Biochemist: The target is a PqqD family protein from a Desulfobacterales bacterium.

Its sequence: MTLSDTTKVSVSDHTLTQNVRGETVMLNLDSECYFGLDKVGTRMWTVLCETESIQKAYETLKDRYDVAADVLRSDLVDFVEKMAGHGLLELHDK

The starting antibody Fv, numbered sequentially along each chain: VH: EVQLQQSGAELVRPGALVKLSCKASGFTITDRFVHWVKQRPEQGLEWIGWIDPKFGMLIYDPRFRGKASITADTSSNTAYLQLSSLTSEDAAVYYCATSPPEQFRAMDYWGQGTTLTVSA VL: DIQMTQSPSSLFASLGGKVTITCKASQDISKYLAWFQHKPGKGPRLLIHYASTLAPGIPSRFSGSGSGRDYSFSISNLEPEDIATYYCLQSGDPSTFGGGTKLEIK

The two are predicted to dock like this:
Amino acid sequence: MTLSDTTKVSVSDHTLTQNVRGETVMLNLDSECYFGLDKVGTRMWTVLCETESIQKAYETLKDRYDVAADVLRSDLVDFVEKMAGHGLLELHDK
Amino acid sequence: EVQLQQSGAELVRPGALVKLSCKASGFTITDRFVHWVKQRPEQGLEWIGWIDPKFGMLIYDPRFRGKASITADTSSNTAYLQLSSLTSEDAAVYYCATSPPEQFRAMDYWGQGTTLTVSA
Amino acid sequence: DIQMTQSPSSLFASLGGKVTITCKASQDISKYLAWFQHKPGKGPRLLIHYASTLAPGIPSRFSGSGSGRDYSFSISNLEPEDIATYYCLQSGDPSTFGGGTKLEIK
């Protein structure tokens, strides 16, 4: 899937989430599967949910971490694709 | 070449906790999902869950919630399966396996298995 | 939770013959279905993924087909090394194995 700067994201209506000690536990209500994220994944998740924008999430995360810009962007795109592919995020082409 | 080397056989007591390991070589574990699979005699194969070590992304079959904990240590290129509150039902051979990171890909490389025995 | 019904549970066949094993899913799994060979003392071996695609290094005498809920796996020109237990797997979230088919060759 190719994502653009105008792509918006939102948490799936079918997902319940809880933060536990800086990690995320998620329940997909359709599959009844539990998903988890470690502290690194939780930070990406949290910023994406707050900004609802890949570009805004990238800018927020870049300010917090000393990492090459292209590496951060590729990791964020990879994360969004995985989350959407497993039904945890919804992508909107706007 | 891709290889998964699992830790040796375990004999443990009921109620104990055990941590099984799966060391990858020939690839970096952050490039693939690592799965765990249980096999009891006469019961066939049961999928436990997978981890994407890149983000610590985890999924478990609901039947293993509270029983199994999957982790990875990217610095040692090793995935782990922890089993708690052991009973005779946990006695099995446990396999680790990897799949490509594309959605819903099947496990293409497997470890040799670790036999877990739970004493009476 | 997707249930996989694998048939038969055991099978006897002759060298050089052909066998067919089926798996039926409780719902449409969109060809996310794989077949594995499992021998005692070894890890399972991927034979087929995406219903019909042979895994690397797997001989063409292994084949798979199907769509929707109904999937089939066949081995032709049976050899002694084909004695094993065979499993289907639907590879969704969560993944589910079929009950297995023990193949014996006489």

All the structures and binding outcomes we discuss are computed predictions rather than measurements.

The first mutant has leucine in place of VH Gly56, a CDR-H2 residue whose backbone hydrogen-bonds to that of target Asp38. Is it an upgrade?

Structural biologist: No, a large predicted downgrade, with no reliable bound pose. The site may lack room for a side chain, or need a backbone shape that glycine adopts most easily. The starting design remains the current lead.

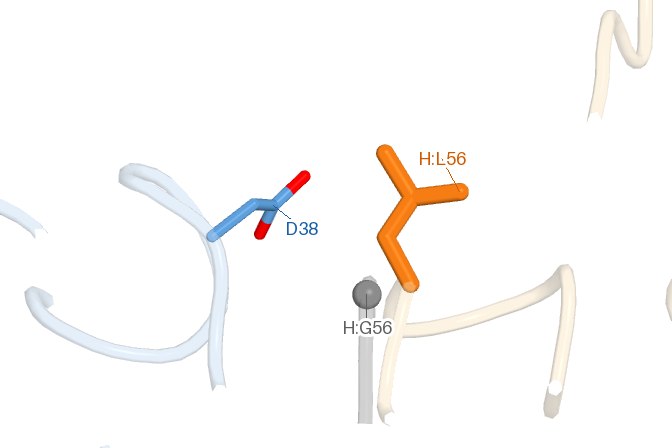
Leucine in place of VH Gly56 beside target Asp38, with the old residue gray, the new orange and the target blue. In every panel, a dashed line is a polar contact in that particular model; only those that persist from model to model count as bonds in the text.

Biochemist: VH Met57 lies against target Phe35, Leu37, Met83 and His86. Does phenylalanine in its place improve binding?

Structural biologist: Yes, it is predicted to, and this becomes the current lead. The ring keeps those partners and reaches target Leu88, probably filling a mostly hydrophobic pocket between strand and helix more completely. Elsewhere, VH Gln103 picks up target His86, while VH Phe55 loses target Lys82.

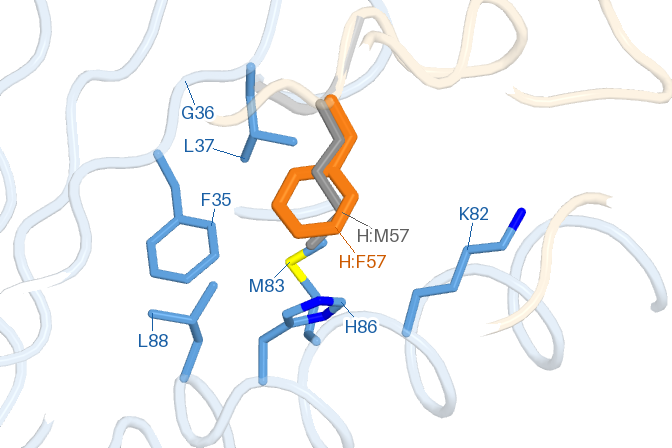
Phenylalanine in place of VH Met57, among target Phe35, Leu37, Met83, His86 and Leu88.

Biochemist: Next come histidine in place of VH Phe33, which touches target Lys82 from CDR-H1, and methionine in place of VL Asp93, which touches and hydrogen-bonds to target His86 from CDR-L3. Does binding rise?

Structural biologist: Yes, predicted binding rises, and both changes carry forward. VH His33 hydrogen-bonds to target Lys82, while VL Met93 rests on target His86 without the hydrogen bond. VH Trp50 loses its contact with that histidine, VH Gln103 its hydrogen bond to it, and VH Ile59 leaves target Cys33. A polar partner may suit the lysine better, but neither change can be credited alone.

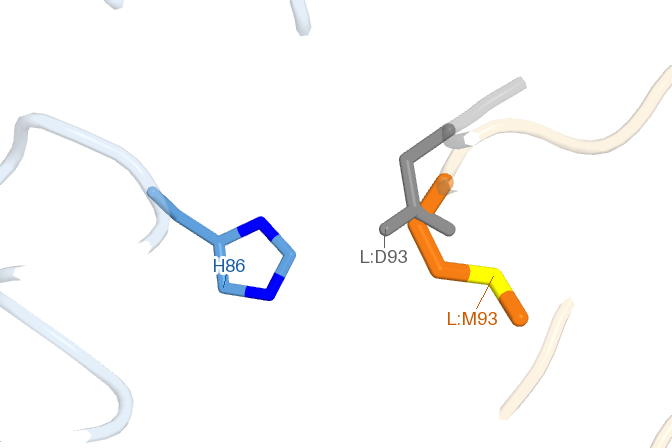
Methionine in place of VL Asp93, beside target His86.

Biochemist: What's the verdict on methionine back in place of VH Phe57, whose ring now reaches through the pocket to target Leu88?

Structural biologist: Unfavourable, with much weaker predicted binding. Methionine still meets target Phe35, Leu37, Met83 and His86 but misses Leu88, suggesting that the slimmer, flexible chain underfills the space.

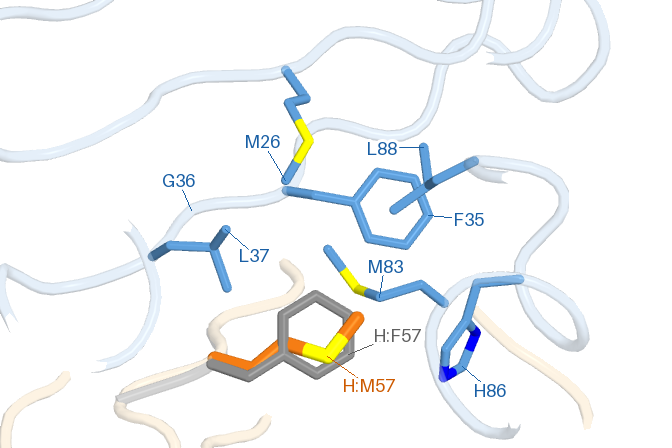
Methionine in place of VH Phe57, with target Phe35, Leu37, Met83, His86 and Leu88.

Biochemist: Does glutamine in place of VH Phe57, in that same pocket, cost us anything?

Structural biologist: Yes, a great deal of predicted binding is lost, and no dependable pose emerges. Burying an amide among largely nonpolar residues probably strips away its water without adequate compensation. Phenylalanine stays.

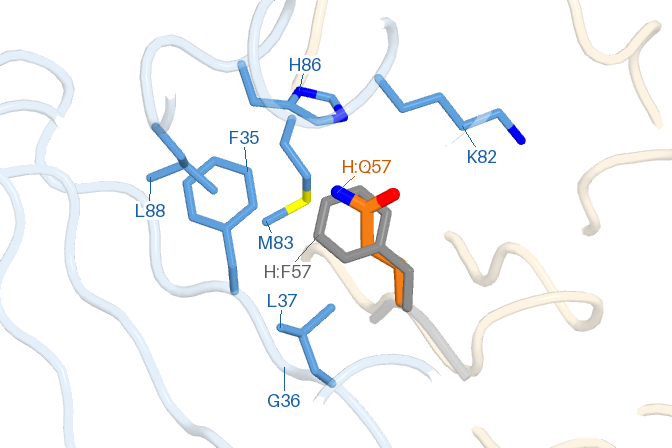
Glutamine in place of VH Phe57, with target Phe35, Leu37, Met83, His86 and Leu88.

Biochemist: Take tyrosine in place of the pocket's VH Phe57, together with valine in place of VH Ile59, which touches target Phe35. Is that an upgrade?

Structural biologist: No, a steep downgrade in the prediction. Tyrosine keeps the pocket contacts and adds a hydrogen bond to target His86, and valine still touches Phe35, but the pose shifts. The hydroxyl may be hard to accommodate, though valine could share the blame. Neither is kept.

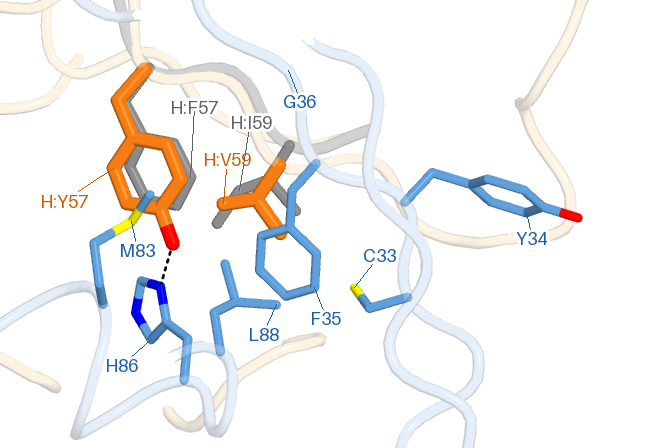
Tyrosine in place of VH Phe57 and valine in place of VH Ile59, near target Phe35, Met83, His86 and Leu88.

Biochemist: VH Leu58 sits against target Gly36, and their backbones hydrogen-bond. Does tryptophan in its place improve binding?

Structural biologist: Yes, modelled binding improves, making this the current lead. The backbone bond survives, and tryptophan spreads over target Tyr34, Phe35 and Gly36. Glycine leaves that face of the strand open, which plausibly suits a broad, flat ring. VH Gln103 also settles against target Gly85.

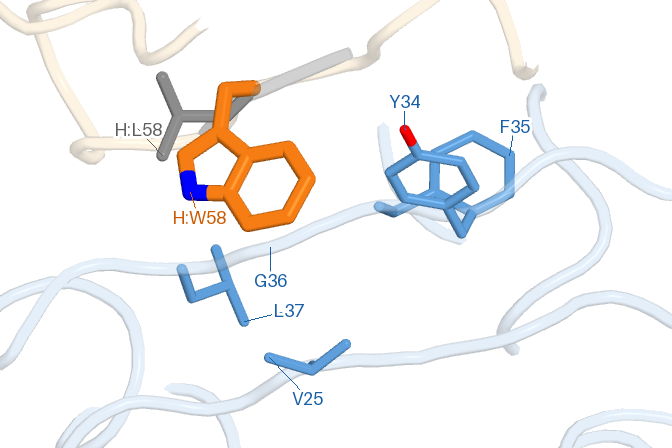
Tryptophan in place of VH Leu58, alongside target Val25, Tyr34, Phe35 and Gly36.

Biochemist: VH Phe55 touches target Met44, Asp75, Asp78 and Phe79, while VH Phe57 fills its pocket and now also meets target Lys82. What's the verdict on glutamine in place of Phe55 with asparagine in place of Phe57?

Structural biologist: Unfavourable: computed binding is far weaker, and the complex has no trustworthy pose. Trading both rings for amides likely removes too much hydrophobic surface, although their separate effects are unknown.

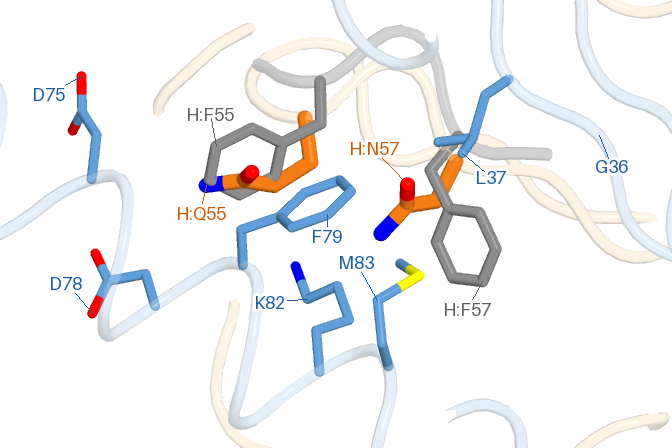
Glutamine in place of VH Phe55 and asparagine in place of VH Phe57, laid onto the earlier design's pose near target Leu37, Asp78, Phe79 and Met83.

Biochemist: VH Lys54 forms salt bridges with Asp75 and Asp78 on a target helix. Does arginine in its place cost us anything?

Structural biologist: No cost; predicted binding holds about level. Arginine bridges the same aspartates, so positive charge seems to matter more than its shape. VH Phe55 slips off target Asp78, and VH Gln103 lies less closely against target Gly85. The current lead keeps lysine.

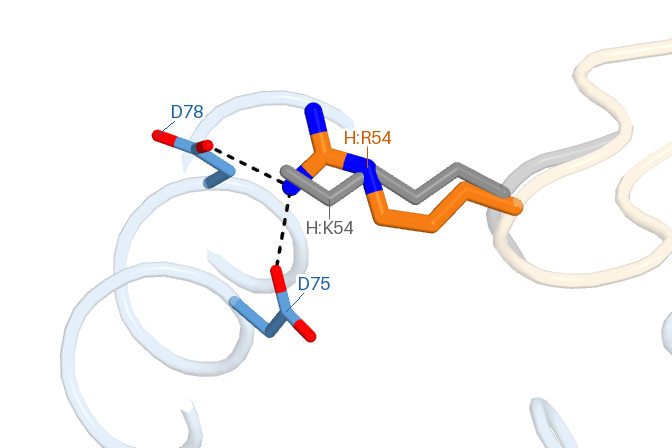
Arginine in place of VH Lys54, with target Asp75 and Asp78.

Biochemist: Is serine in place of VH Phe57, the ring between target Phe35 and Met83, an upgrade?

Structural biologist: No, a major predicted downgrade. Serine only grazes target Gly36 and Leu37, presumably leaving the pocket empty. Surrounding contacts rearrange, with VH Trp50 gaining target His86 and VL Met93 losing it, but that apparently cannot compensate.

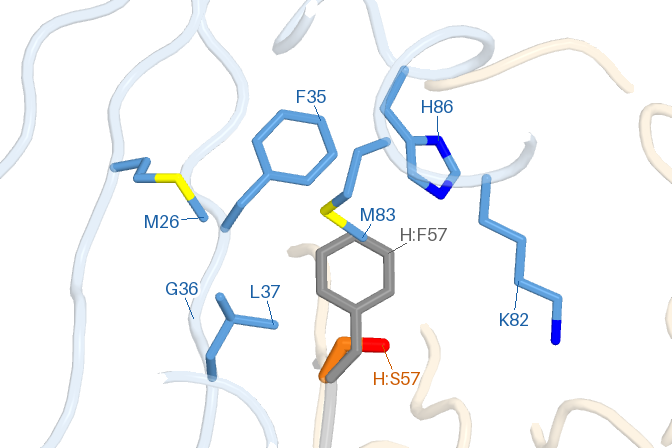
Serine in place of VH Phe57, with target Phe35, Gly36, Leu37, Met83 and His86.

Biochemist: Now consider leucine in place of VH Phe55, which lies on target Met44, Asp75, Asp78 and Phe79, plus threonine in place of VH Gln103 in CDR-H3, which touches target Gly85 and hydrogen-bonds to its backbone. Does the pair improve binding?

Structural biologist: No, it makes predicted binding much worse. Leucine touches only target Phe79 and Lys82, and threonine makes no lasting contact. Both may be too short for the original sites, but the loss can't be divided between them.

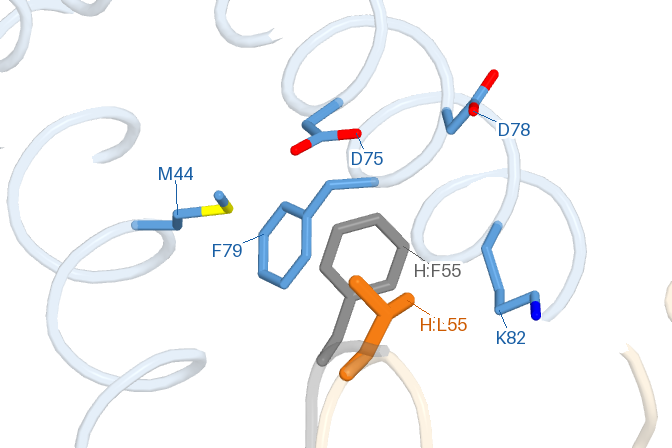
Leucine in place of VH Phe55, with target Met44, Asp75, Asp78, Phe79 and Lys82.

Biochemist: VH Gly56 has its backbone bond to target Asp38, and VH Ile59 now touches target Phe35 and His86. Does binding rise with arginine in place of Gly56 and aspartate in place of Ile59?

Structural biologist: No, it is predicted to fall sharply, with no convincing bound arrangement. Arginine may clash where glycine fits, and aspartate may be costly to bury beside an aromatic ring. Either or both could be responsible.

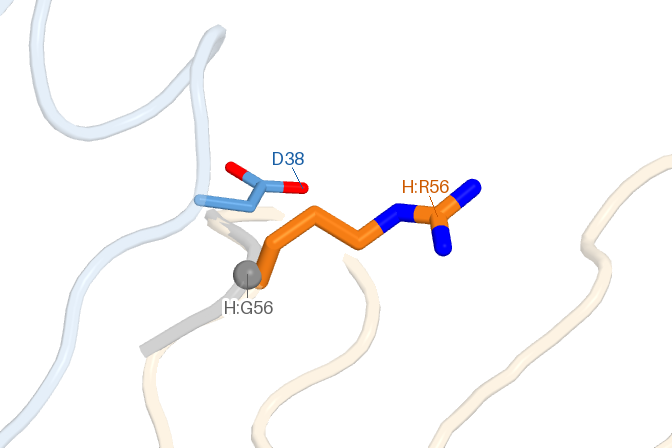
Arginine in place of VH Gly56, beside target Asp38.

Biochemist: What's the verdict on isoleucine in place of VH His33, the hydrogen-bond partner of target Lys82, with proline in place of VH Ile59, next to target Phe35 and His86?

Structural biologist: Unfavourable, with far weaker binding expected. Isoleucine merely brushes Lys82, and proline keeps only Phe35. Despite some new contacts elsewhere, VH Trp58 loses target Tyr34 and Phe35, and VH Arg65 loses Tyr34. Proline may distort the antibody strand there, though the missing hydrogen bond could matter too.

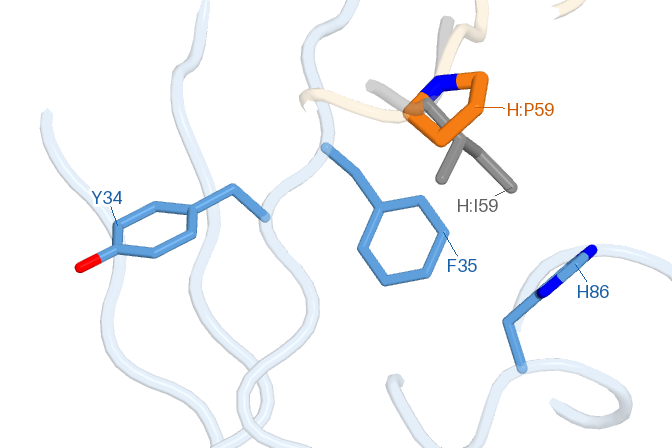
Proline in place of VH Ile59, near target Tyr34, Phe35 and His86.

Biochemist: Does isoleucine in place of VH Gly56, the backbone partner of target Asp38, cost us anything?

Structural biologist: Yes, modelled binding drops heavily. Yet the backbone bond remains, isoleucine rests on Asp38, and VH Ile59 gains target Cys33, so the contacts don't explain it. Backbone strain is a possibility that would also fit the leucine and arginine mutants.

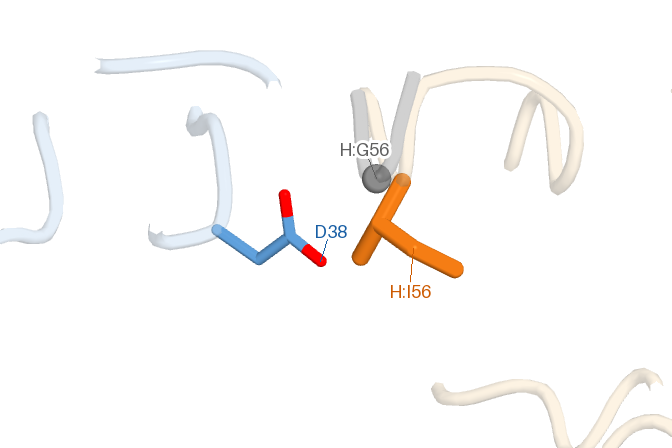
Isoleucine in place of VH Gly56, beside target Asp38.

Biochemist: Is glycine in place of VH Ile59, which leans on target Phe35 and His86, an upgrade?

Structural biologist: Yes, a predicted upgrade, and it becomes the current lead. Glycine itself only skims target Tyr34 and Phe35, but VH Trp50 now reaches target Phe35 and His86, and VL Met93 reaches target Cys33. Removing the branched side chain may let these neighbours close in.

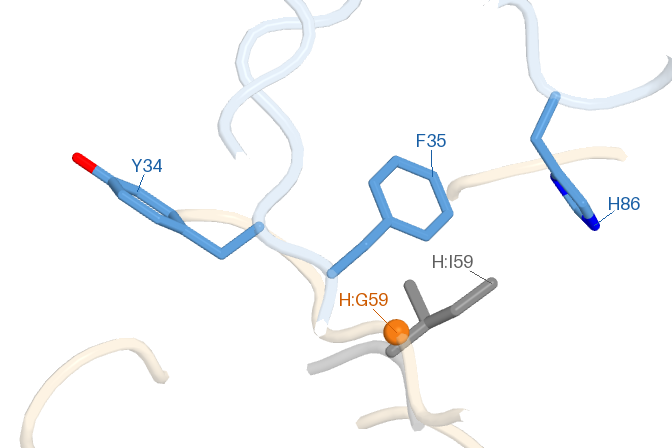
Glycine in place of VH Ile59, near target Tyr34, Phe35 and His86.

Biochemist: Which design comes out best overall?

Structural biologist: That one, carrying VH His33, Phe57, Trp58 and Gly59 with VL Met93. It is predicted to bind far better than the start, and its interface is modelled with confidence.

Its sequence: VH: EVQLQQSGAELVRPGALVKLSCKASGFTITDRHVHWVKQRPEQGLEWIGWIDPKFGFWGYDPRFRGKASITADTSSNTAYLQLSSLTSEDAAVYYCATSPPEQFRAMDYWGQGTTLTVSA VL: DIQMTQSPSSLFASLGGKVTITCKASQDISKYLAWFQHKPGKGPRLLIHYASTLAPGIPSRFSGSGSGRDYSFSISNLEPEDIATYYCLQSGMPSTFGGGTKLEIK

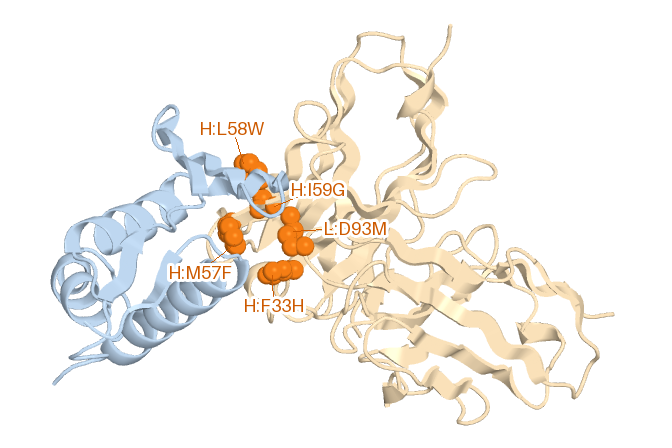
The whole final complex, with the target pale blue, the antibody pale orange and side chains that differ from the start as orange spheres.

Biochemist: So what does this target want from a binder?

Structural biologist: The predictions favour an interface centred on CDR-H2, with the backbones of VH Gly56, Trp58 and the nearby framework Tyr60 bonding to target Asp38, Gly36 and Tyr34. They favour phenylalanine at VH 57 for the hydrophobic pocket, a broad aromatic at VH 58 over the strand, and glycine at VH 56 and 59. At VH 54, either lysine or arginine pairs with target Asp75 and Asp78.

VH His33 and VL Met93 are supported only as a pair, and the case for keeping VH Phe55 and Gln103 also rests on combined changes. Avoid bulk at VH 56 and small, polar or flexible side chains at VH 57. Tyrosine at VH 57 and valine, aspartate or proline at VH 59 warrant caution too, though each appears only alongside another change.